The target is a DUF4252 domain-containing protein from Flavobacterium.

Target sequence: MKKLYFIVTLLFLSTATFAQSDAILNFRQVVKEIPNQFDNLKKDLLQDNTEKNYKLYSSKIEDMPISKTIISISPKDGHVYIVTFNVEQMDSMMLRIFGSISQQYINELNEMVKSGNYKGRDYNSNGESITELTDAKDQLVLQYISSSKEHVLIFYGALTK

Starting binder sequence: SKEEAEKLFEEFAKKYSKILSPGSLSITRTILNSFEEYEKKGRRKGRPSLETLLDILGFIFIEQAKSAKEQGFDFFPSAQ

Folding the sequences together gives this model.
């Protein structure tokens, strides 16, 4: 009994550590796609709103079960990559894992600002923590909004013309 | 304008208040207000309109709510 419990515990810890590593790598992949409007990340067409002239796609980057992702594509507008995390639905084990991942997102945002390529802004509004990054042209690039119930990451594709 | 953003959010909230959690509605309002602030600085950015942004957020939060309901979590108990 003790040996089986120990083995199962080690397997769970290994899975959690691997998930954290994937989250950082996935975050960096999305950032790298900002200049390409996330075009290389499109997977399945989820909705074609011809009336309002946009399409929604799933992402080739597989998210964790705790998240939902879409990519919005429009001929006129910059493309958007959105990830949501339903924190309210997480049990205590998932909250521990997500807390570590969320801290890694914050660390990555700080490194992006520290690089000198982005400007960061942090503030609180109505019980929500907001972090926003802009590029050298003062264009919004990324928003990370968090509360006790929900976290949202929004990436904005760069506009070339 | 700030007035336009608030009107659009009120319409969004009326449409989705029985489907989306209060947390999703609150964070949608925050995103909209922040996005409107950046739009005032320059509309040559080619960002989604406020209406399109709300449509996108409505879609992804509905998908999230469907996933939660399938797992037996109900944000809005049945209405009469």
């Amino acid at each position: 009994m003790k040996k089986l419990y120990f083995i199962v515990t080690l397997l769970f810890l290994s899975t959690a550590t691997f998930a954290q590593s994937d989250a950082i790598l996935n975050f960096r992949q999305v950032v790298k796609e900002i200049p390409n409007q996330f075009d290389n990340l499109k997977k399945d067409l989820l909705q074609d709103n011809t009336e309002k002239n946009y399409k929604l796609y799933s992402s080739k980057i597989e998210d964790m079960p705790i998240s939902k992702t879409i990519i919005s594509i429009s001929p006129k507008d910059g493309h958007v990559y959105i990830v949501t995390f339903n924190v309210e639905q997480m049990d205590s084990m998932m909250l521990r894992i997500f807390g570590s991942i969320s801290q890694q997102y914050i660390n990555e945002l700080n490194e992006m600002v520290k690089s000198g390529n982005y400007k960061g802004r942090d503030y609180n509004s109505n019980g929500e923590s907001i972090t926003e990054l802009t590029d050298a042209k003062d264009q919004l690039v990324l928003q990370y909004i968090s509360s006790s119930k929900e976290h949202v990451l929004i990436f904005y594709g760069a506009l070339t013309k | 304008s700030k007035e336009e953003a608030e009107k659009l959010f009120e319409e969004f909230a009326k449409k989705y208040s029985k489907i989306l959690s209060p947390g999703s509605l609150s964070i949608t309002r925050t995103i909209l207000n922040s996005f409107e602030e950046y739009e005032k600085k320059g509309r040559r950015k080619g960002r989604p309109s406020l209406e399109t942004l709300l449509d996108i957020l409505g879609f992804i939060f509905i998908e999230q709510a469907k996933s939660a309901k399938e797992q037996g979590f109900d944000f809005f108990p049945s209405a009469q």

All structures and binding effects described here are computed, not measured.

What happens when the starting binder, the first reference, takes the mutations proline 48 to serine and phenylalanine 59 to leucine?

Prediction: The pair is expected to hurt badly and is dropped. Binder Pro48 rests on target Val80, and binder Phe59 covers target Leu46, Gln47, Leu56 and Ile70. The mutant cannot be placed reliably, so its contacts are unknown.

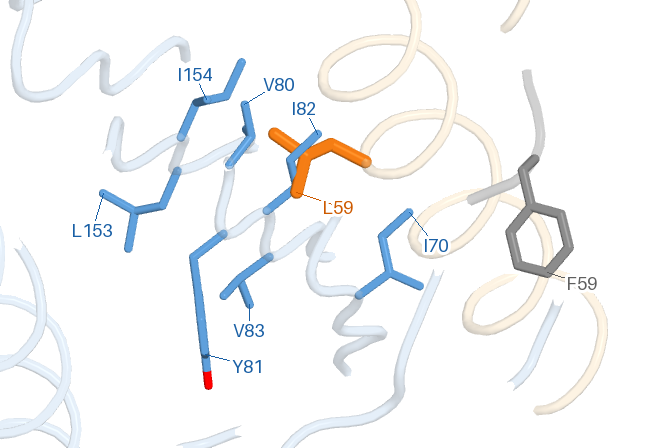
Phenylalanine 59 (gray) to leucine (orange), overlaid on the reference pose, with target residues including Ile70 and Ile82 in blue. Here and below, any dashes link polar atoms that lie close in one sampled model; a bond that most other predictions lack is treated as absent in the text.

How does the binder fare with serine 34 to threonine and glutamine 71 to phenylalanine?

Prediction: The computed effect is neutral, and the reference stays. Binder Thr34 keeps the hydrogen bond to target Gln143 and trades the one to Glu132 for contact with Ile130. Binder Phe71 gives up a hydrogen bond to target Gln89 and only grazes Pro65.

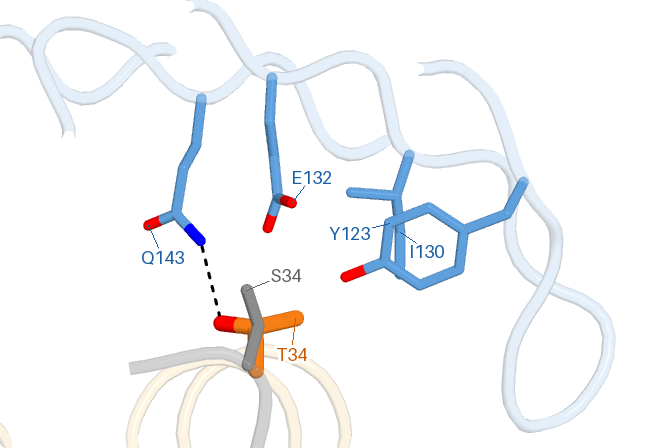
Serine 34 to threonine, with target Ile130, Glu132 and Gln143.

What follows from changing binder leucine 57 to glycine and serine 67 to glutamine?

Prediction: The calculation strongly disfavors this design, which is discarded. Binder Gln67 gains a hydrogen bond to the backbone of target Pro65, while position 57 loses only a marginal contact with target Ile82. These contacts explain little; glycine may destabilize the binder's third helix.

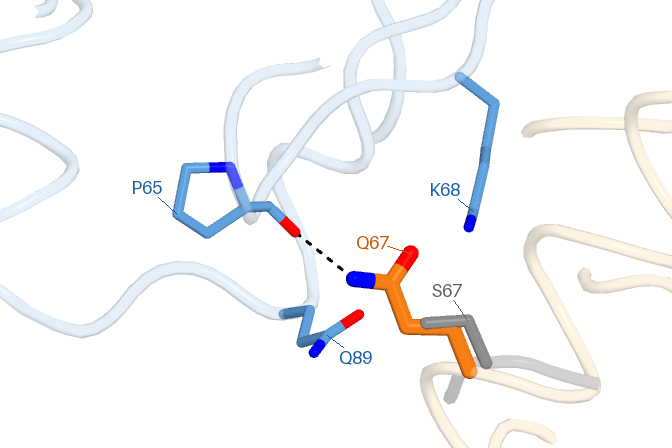
Serine 67 to glutamine, with target Pro65, Lys68 and Gln89.

What if the binder carries isoleucine 27 to lysine and serine 49 to aspartate?

Prediction: The predicted effect is strongly negative, so neither is kept. Binder Lys27 forms a salt bridge with target Glu128 but, like the isoleucine, lies against Ile145 and Val152. Placing a charge on these hydrophobic residues probably costs more than the bridge returns. Binder position 49 still just brushes target Asp77.

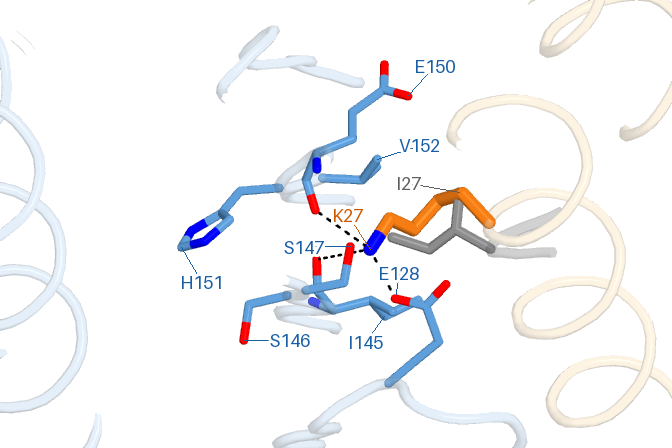
Isoleucine 27 to lysine, with target Glu128, Ile145, Glu150 and Val152.

What do tyrosine 38 to tryptophan and aspartate 55 to asparagine do for the binder?

Prediction: They are predicted to be tolerated, without displacing the reference. Binder Trp38 reproduces the tyrosine's hydrogen bond to target Glu132 and its contacts with Thr134 and Leu140. Binder Asn55 loses the salt bridge to target Lys52, suggesting that this bridge is dispensable.

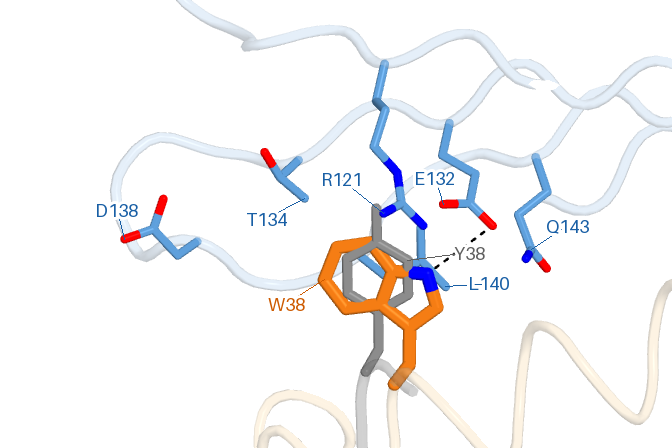
Tyrosine 38 to tryptophan, with target Glu132, Thr134 and Leu140.

How does the binder respond to arginine 43 to leucine and glutamine 64 to glutamate?

Prediction: The pair is computed to be favorable, and this design becomes the reference. Binder Arg43 has no stable partner, whereas Leu43 leans on target Asp138. Binder Glu64 keeps the hydrogen bond to target Thr84 and adds one to the Asn86 backbone, although target Glu150 turns from a bonding partner into a nearby like charge. Neither mutation can be credited alone.

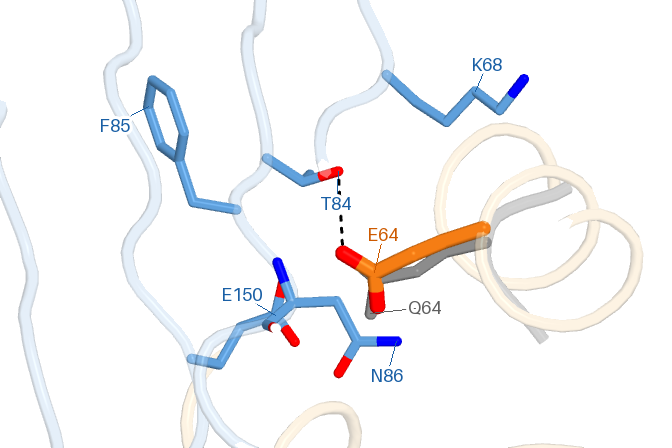
Glutamine 64 to glutamate, with target Thr84, Asn86 and Glu150.

What comes of changing binder arginine 47 to valine and phenylalanine 61 to arginine?

Prediction: This is predicted to be very damaging and is not adopted. Binder Val47 loses the arginine's hydrogen bonds to the target backbone at Leu140 and Gly157. Binder Arg61 gains a salt bridge to target Glu150 but forfeits the ring's packing against Thr84 and Val152. Either loss could matter.

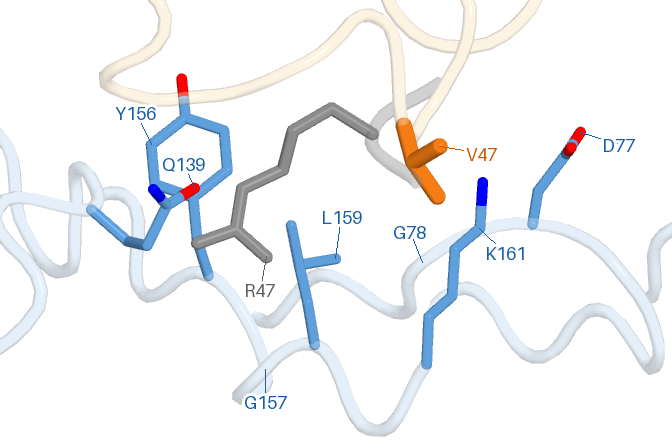
Arginine 47 to valine, with target Asp77, Gly78, Gly157 and Leu159.

Where do tyrosine 38 to arginine and glutamate 64 to glutamine leave the binder?

Prediction: Little change is expected, and the reference keeps Tyr38 and Glu64. Binder Arg38 forms a salt bridge with target Glu132 and still touches Leu140, while binder Gln64 recovers its hydrogen bond to target Glu150. Position 64 may not need a charge, unless the mutations offset each other.

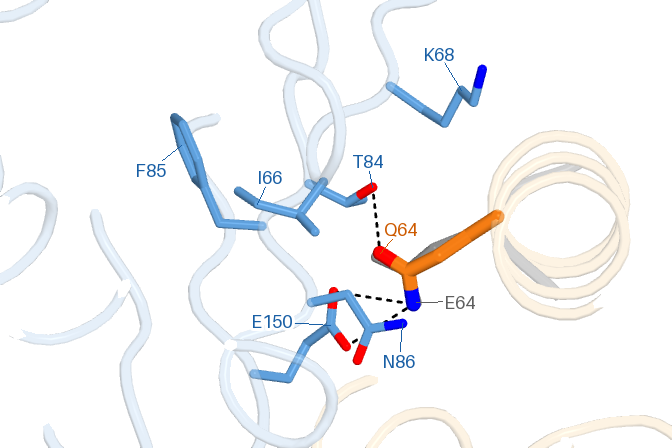
Glutamate 64 to glutamine, with target Thr84, Asn86 and Glu150.

What about arginine 47 to methionine and proline 48 to methionine, both in a binder loop?

Prediction: The calculation is indifferent, so the reference stands. Binder Met47 loses the hydrogen bonds to the target backbone but stays against target Tyr156, and binder Met48 touches target Val80 and Asp77. Those bonds seem optional, so the earlier damage more likely comes from Arg61 or from valine in particular.

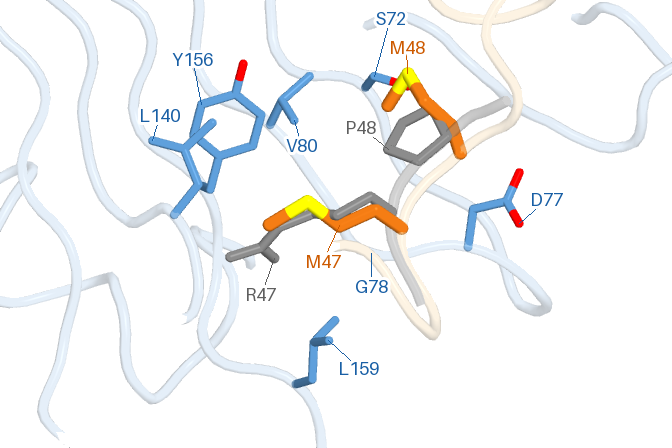
Arginine 47 to methionine and proline 48 to methionine, with target Asp77, Val80 and Tyr156.

How does a design with binder glutamate 51 to aspartate and phenylalanine 75 to isoleucine compare?

Prediction: It is computed to be about equal and is not kept. Binder Asp51 gains a salt bridge to target Lys52, while binder Ile75 loses a faint contact with target Gln89. Surface salt bridges often add little because water competes for the charges.

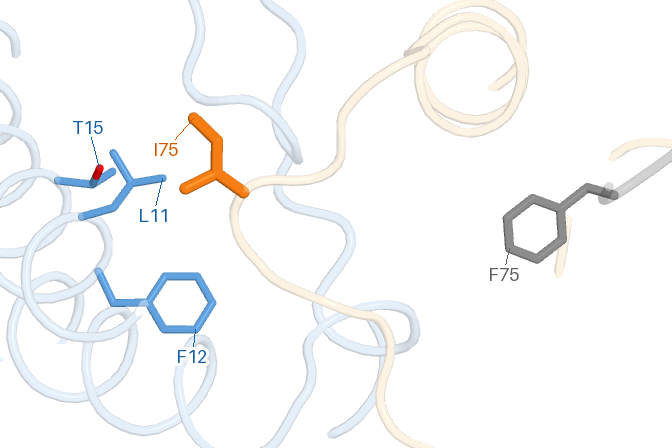
Phenylalanine 75 to isoleucine, with the old binder overlaid on the new pose, near target Leu11, Phe12 and Thr15.

What results from changing binder proline 48 to serine and phenylalanine 59 to tyrosine?

Prediction: The pair is computed to be highly unfavorable and is dropped. The binder shifts, and neither position holds on to the target, abandoning Val80 and the patch around Leu56 and Ile70. Both designs that alter binder Phe59 also carry Ser48, so the blame cannot be divided.

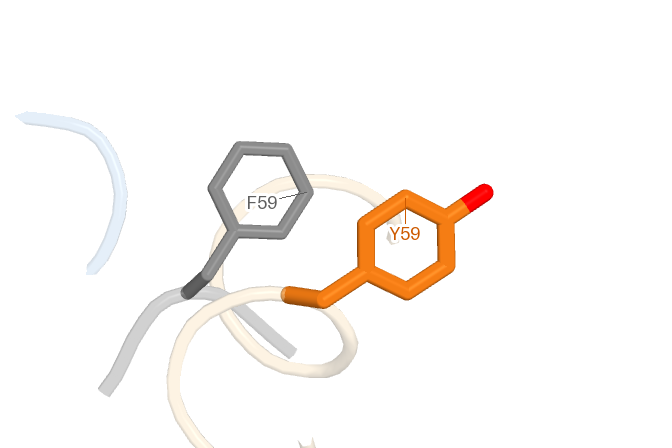
Phenylalanine 59 to tyrosine, with the old binder overlaid on the new pose and no target residue near enough to draw.

What happens with isoleucine 27 to arginine and leucine 43 to aspartate in the binder?

Prediction: These mutations are expected to hurt severely, and the reference is unchanged. No dependable pose emerges. Judging from the old contacts, binder Arg27 would bring charge to target Ile145 and Val152, as lysine does, and binder Asp43 could repel target Asp138.

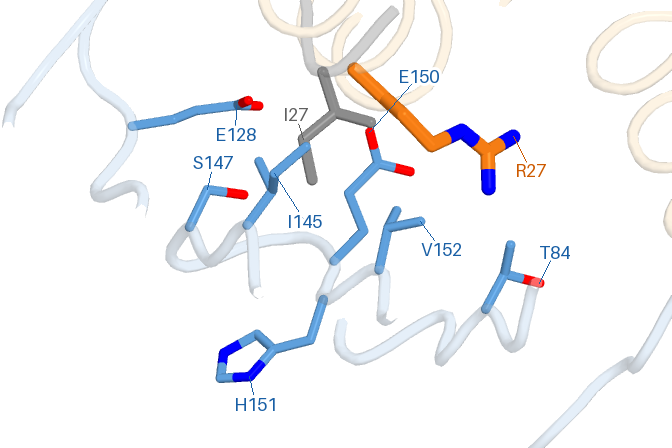
Isoleucine 27 to arginine, with target Glu128, Ile145, Glu150 and Val152.

What is the effect of binder leucine 53 to methionine and isoleucine 60 to leucine?

Prediction: The predicted effect is positive, making this design the reference. Binder Met53 reaches target Val80, where the leucine has no lasting contact. Binder Leu60 keeps the isoleucine's target neighbors, Lys68, Thr69, Ile70, Ile82 and Thr84, and binder Leu57 settles against target Ile82. Together the mutations may seat the third helix more snugly on the target's strands.

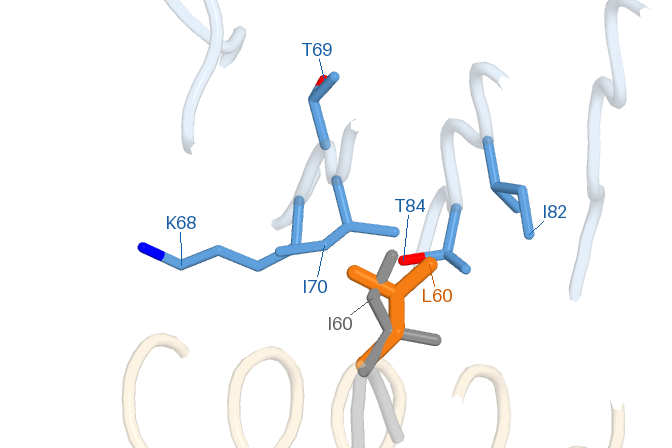
Isoleucine 60 to leucine, with target Lys68, Ile70, Ile82 and Thr84.

How does the binder take leucine 60 to phenylalanine and glutamate 63 to lysine?

Prediction: The design is heavily disfavored by the calculation and is set aside. Binder Phe60 meets the same target residues as leucine but may crowd them, since binder Leu57 loses its hold on target Ile82. Binder Lys63 loses the glutamate's contact with target Lys68, plausibly through repulsion. Bulk, charge or both could be responsible.

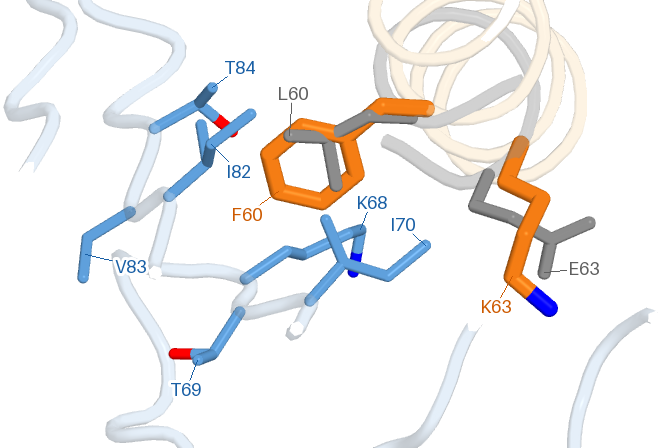
Leucine 60 to phenylalanine and glutamate 63 to lysine, with target Lys68, Ile70 and Ile82.

What do phenylalanine 76 to tyrosine and alanine 79 to asparagine do in the binder's tail?

Prediction: Their predicted effect is negligible, and neither is retained. Binder Tyr76 exchanges a glancing contact with target Phe12 for a hydrogen bond to Asn86, while binder position 79 remains unengaged. Contacts lost with target Lys52 and Lys68 may cancel any gain.

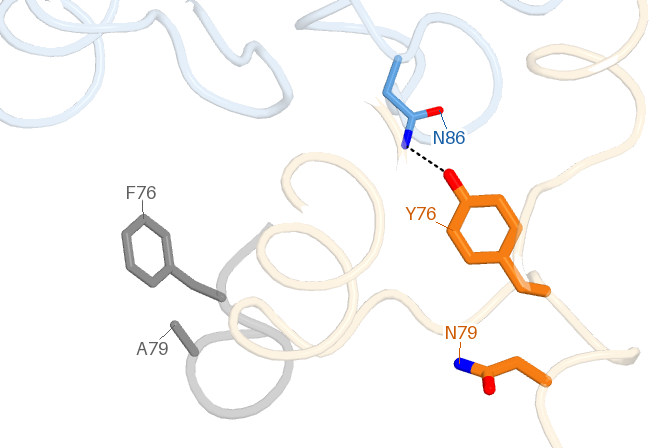
Phenylalanine 76 to tyrosine and alanine 79 to asparagine, with the old binder overlaid on the new pose, near target Asn86.

What if the binder takes isoleucine 31 to methionine and leucine 43 to histidine?

Prediction: The pair is predicted to be tolerated, and the reference holds. Binder Met31 keeps target Ile145 and Val152 but loses Ile154. Binder His43 stays against target Asp138 and adds hydrogen bonds to the backbone there and at Leu140, perhaps balancing the lost packing.

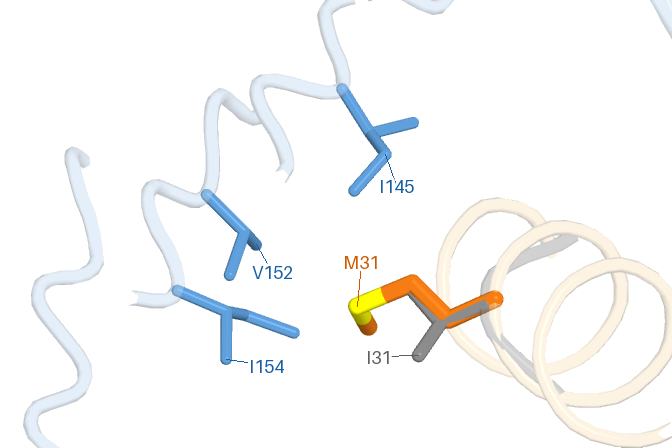
Isoleucine 31 to methionine, with target Ile145, Val152 and Ile154.

What follows from binder phenylalanine 75 to tyrosine and serine 78 to proline?

Prediction: They are expected neither to help nor to hurt and are not carried forward. Binder Tyr75 loses the phenylalanine's contacts with target Phe12 and Met93, and binder position 78 has no regular partner either way. These tail contacts appear to contribute little.

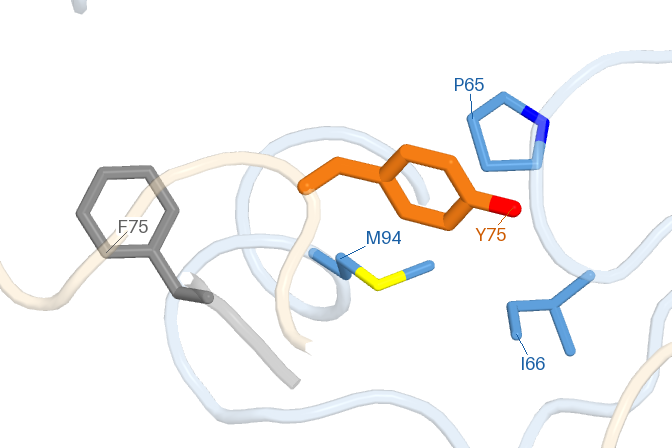
Phenylalanine 75 to tyrosine, with the old binder overlaid on the new pose, near target Pro65, Ile66 and Met94.

The best design overall combines arginine 43 to leucine, leucine 53 to methionine, isoleucine 60 to leucine and glutamine 64 to glutamate. The calculation favors it greatly over the start and models its interface with confidence.

Final binder sequence: SKEEAEKLFEEFAKKYSKILSPGSLSITRTILNSFEEYEKKGLRKGRPSLETMLDILGFLFIEEAKSAKEQGFDFFPSAQ

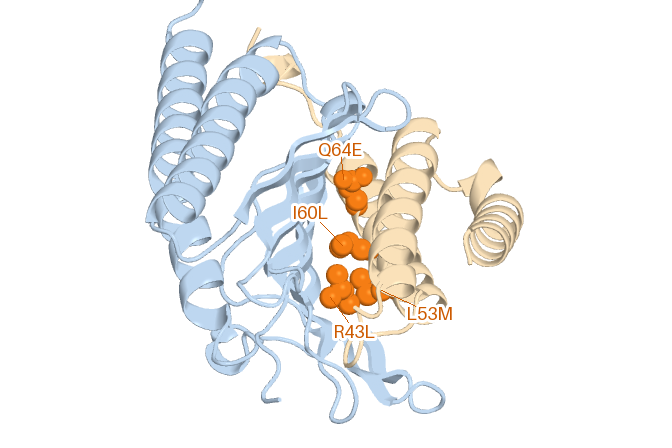
The final complex, with the target pale blue, the binder pale orange and the mutated side chains as orange spheres.

The predictions favor a binder that lays hydrophobic side chains from two helices across the target's strands. On the second helix, binder Ile27 and Ile31 cover target Ile145 and Val152. Beside them, binder Ser26, Thr30 and Ser34 hydrogen bond to the target's polar Glu128, Glu132 and Gln143. Binder position 38 accepts tyrosine, tryptophan or arginine, each able to engage target Glu132 while touching Leu140.

On the third helix, the favored arrangement puts binder Met53 on target Val80, Phe59 on target Leu46 and Leu56, Leu60 on target Ile70 and Ile82, and Phe61 on target Thr84 and Val152. Glutamate or glutamine at binder position 64 supplies a hydrogen bond to target Thr84, and leucine or histidine suits loop position 43, against target Asp138.

Because the mutations come in pairs, the cautions are inferences. The predictions argue against positive charge at binder positions 27, 61 and 63, aspartate at 43, glycine at 57, an aromatic ring at 60, and serine at 48 combined with replacement of Phe59. Extra polar contacts at the edges bring little predicted benefit, so preserving the hydrophobic fit comes first.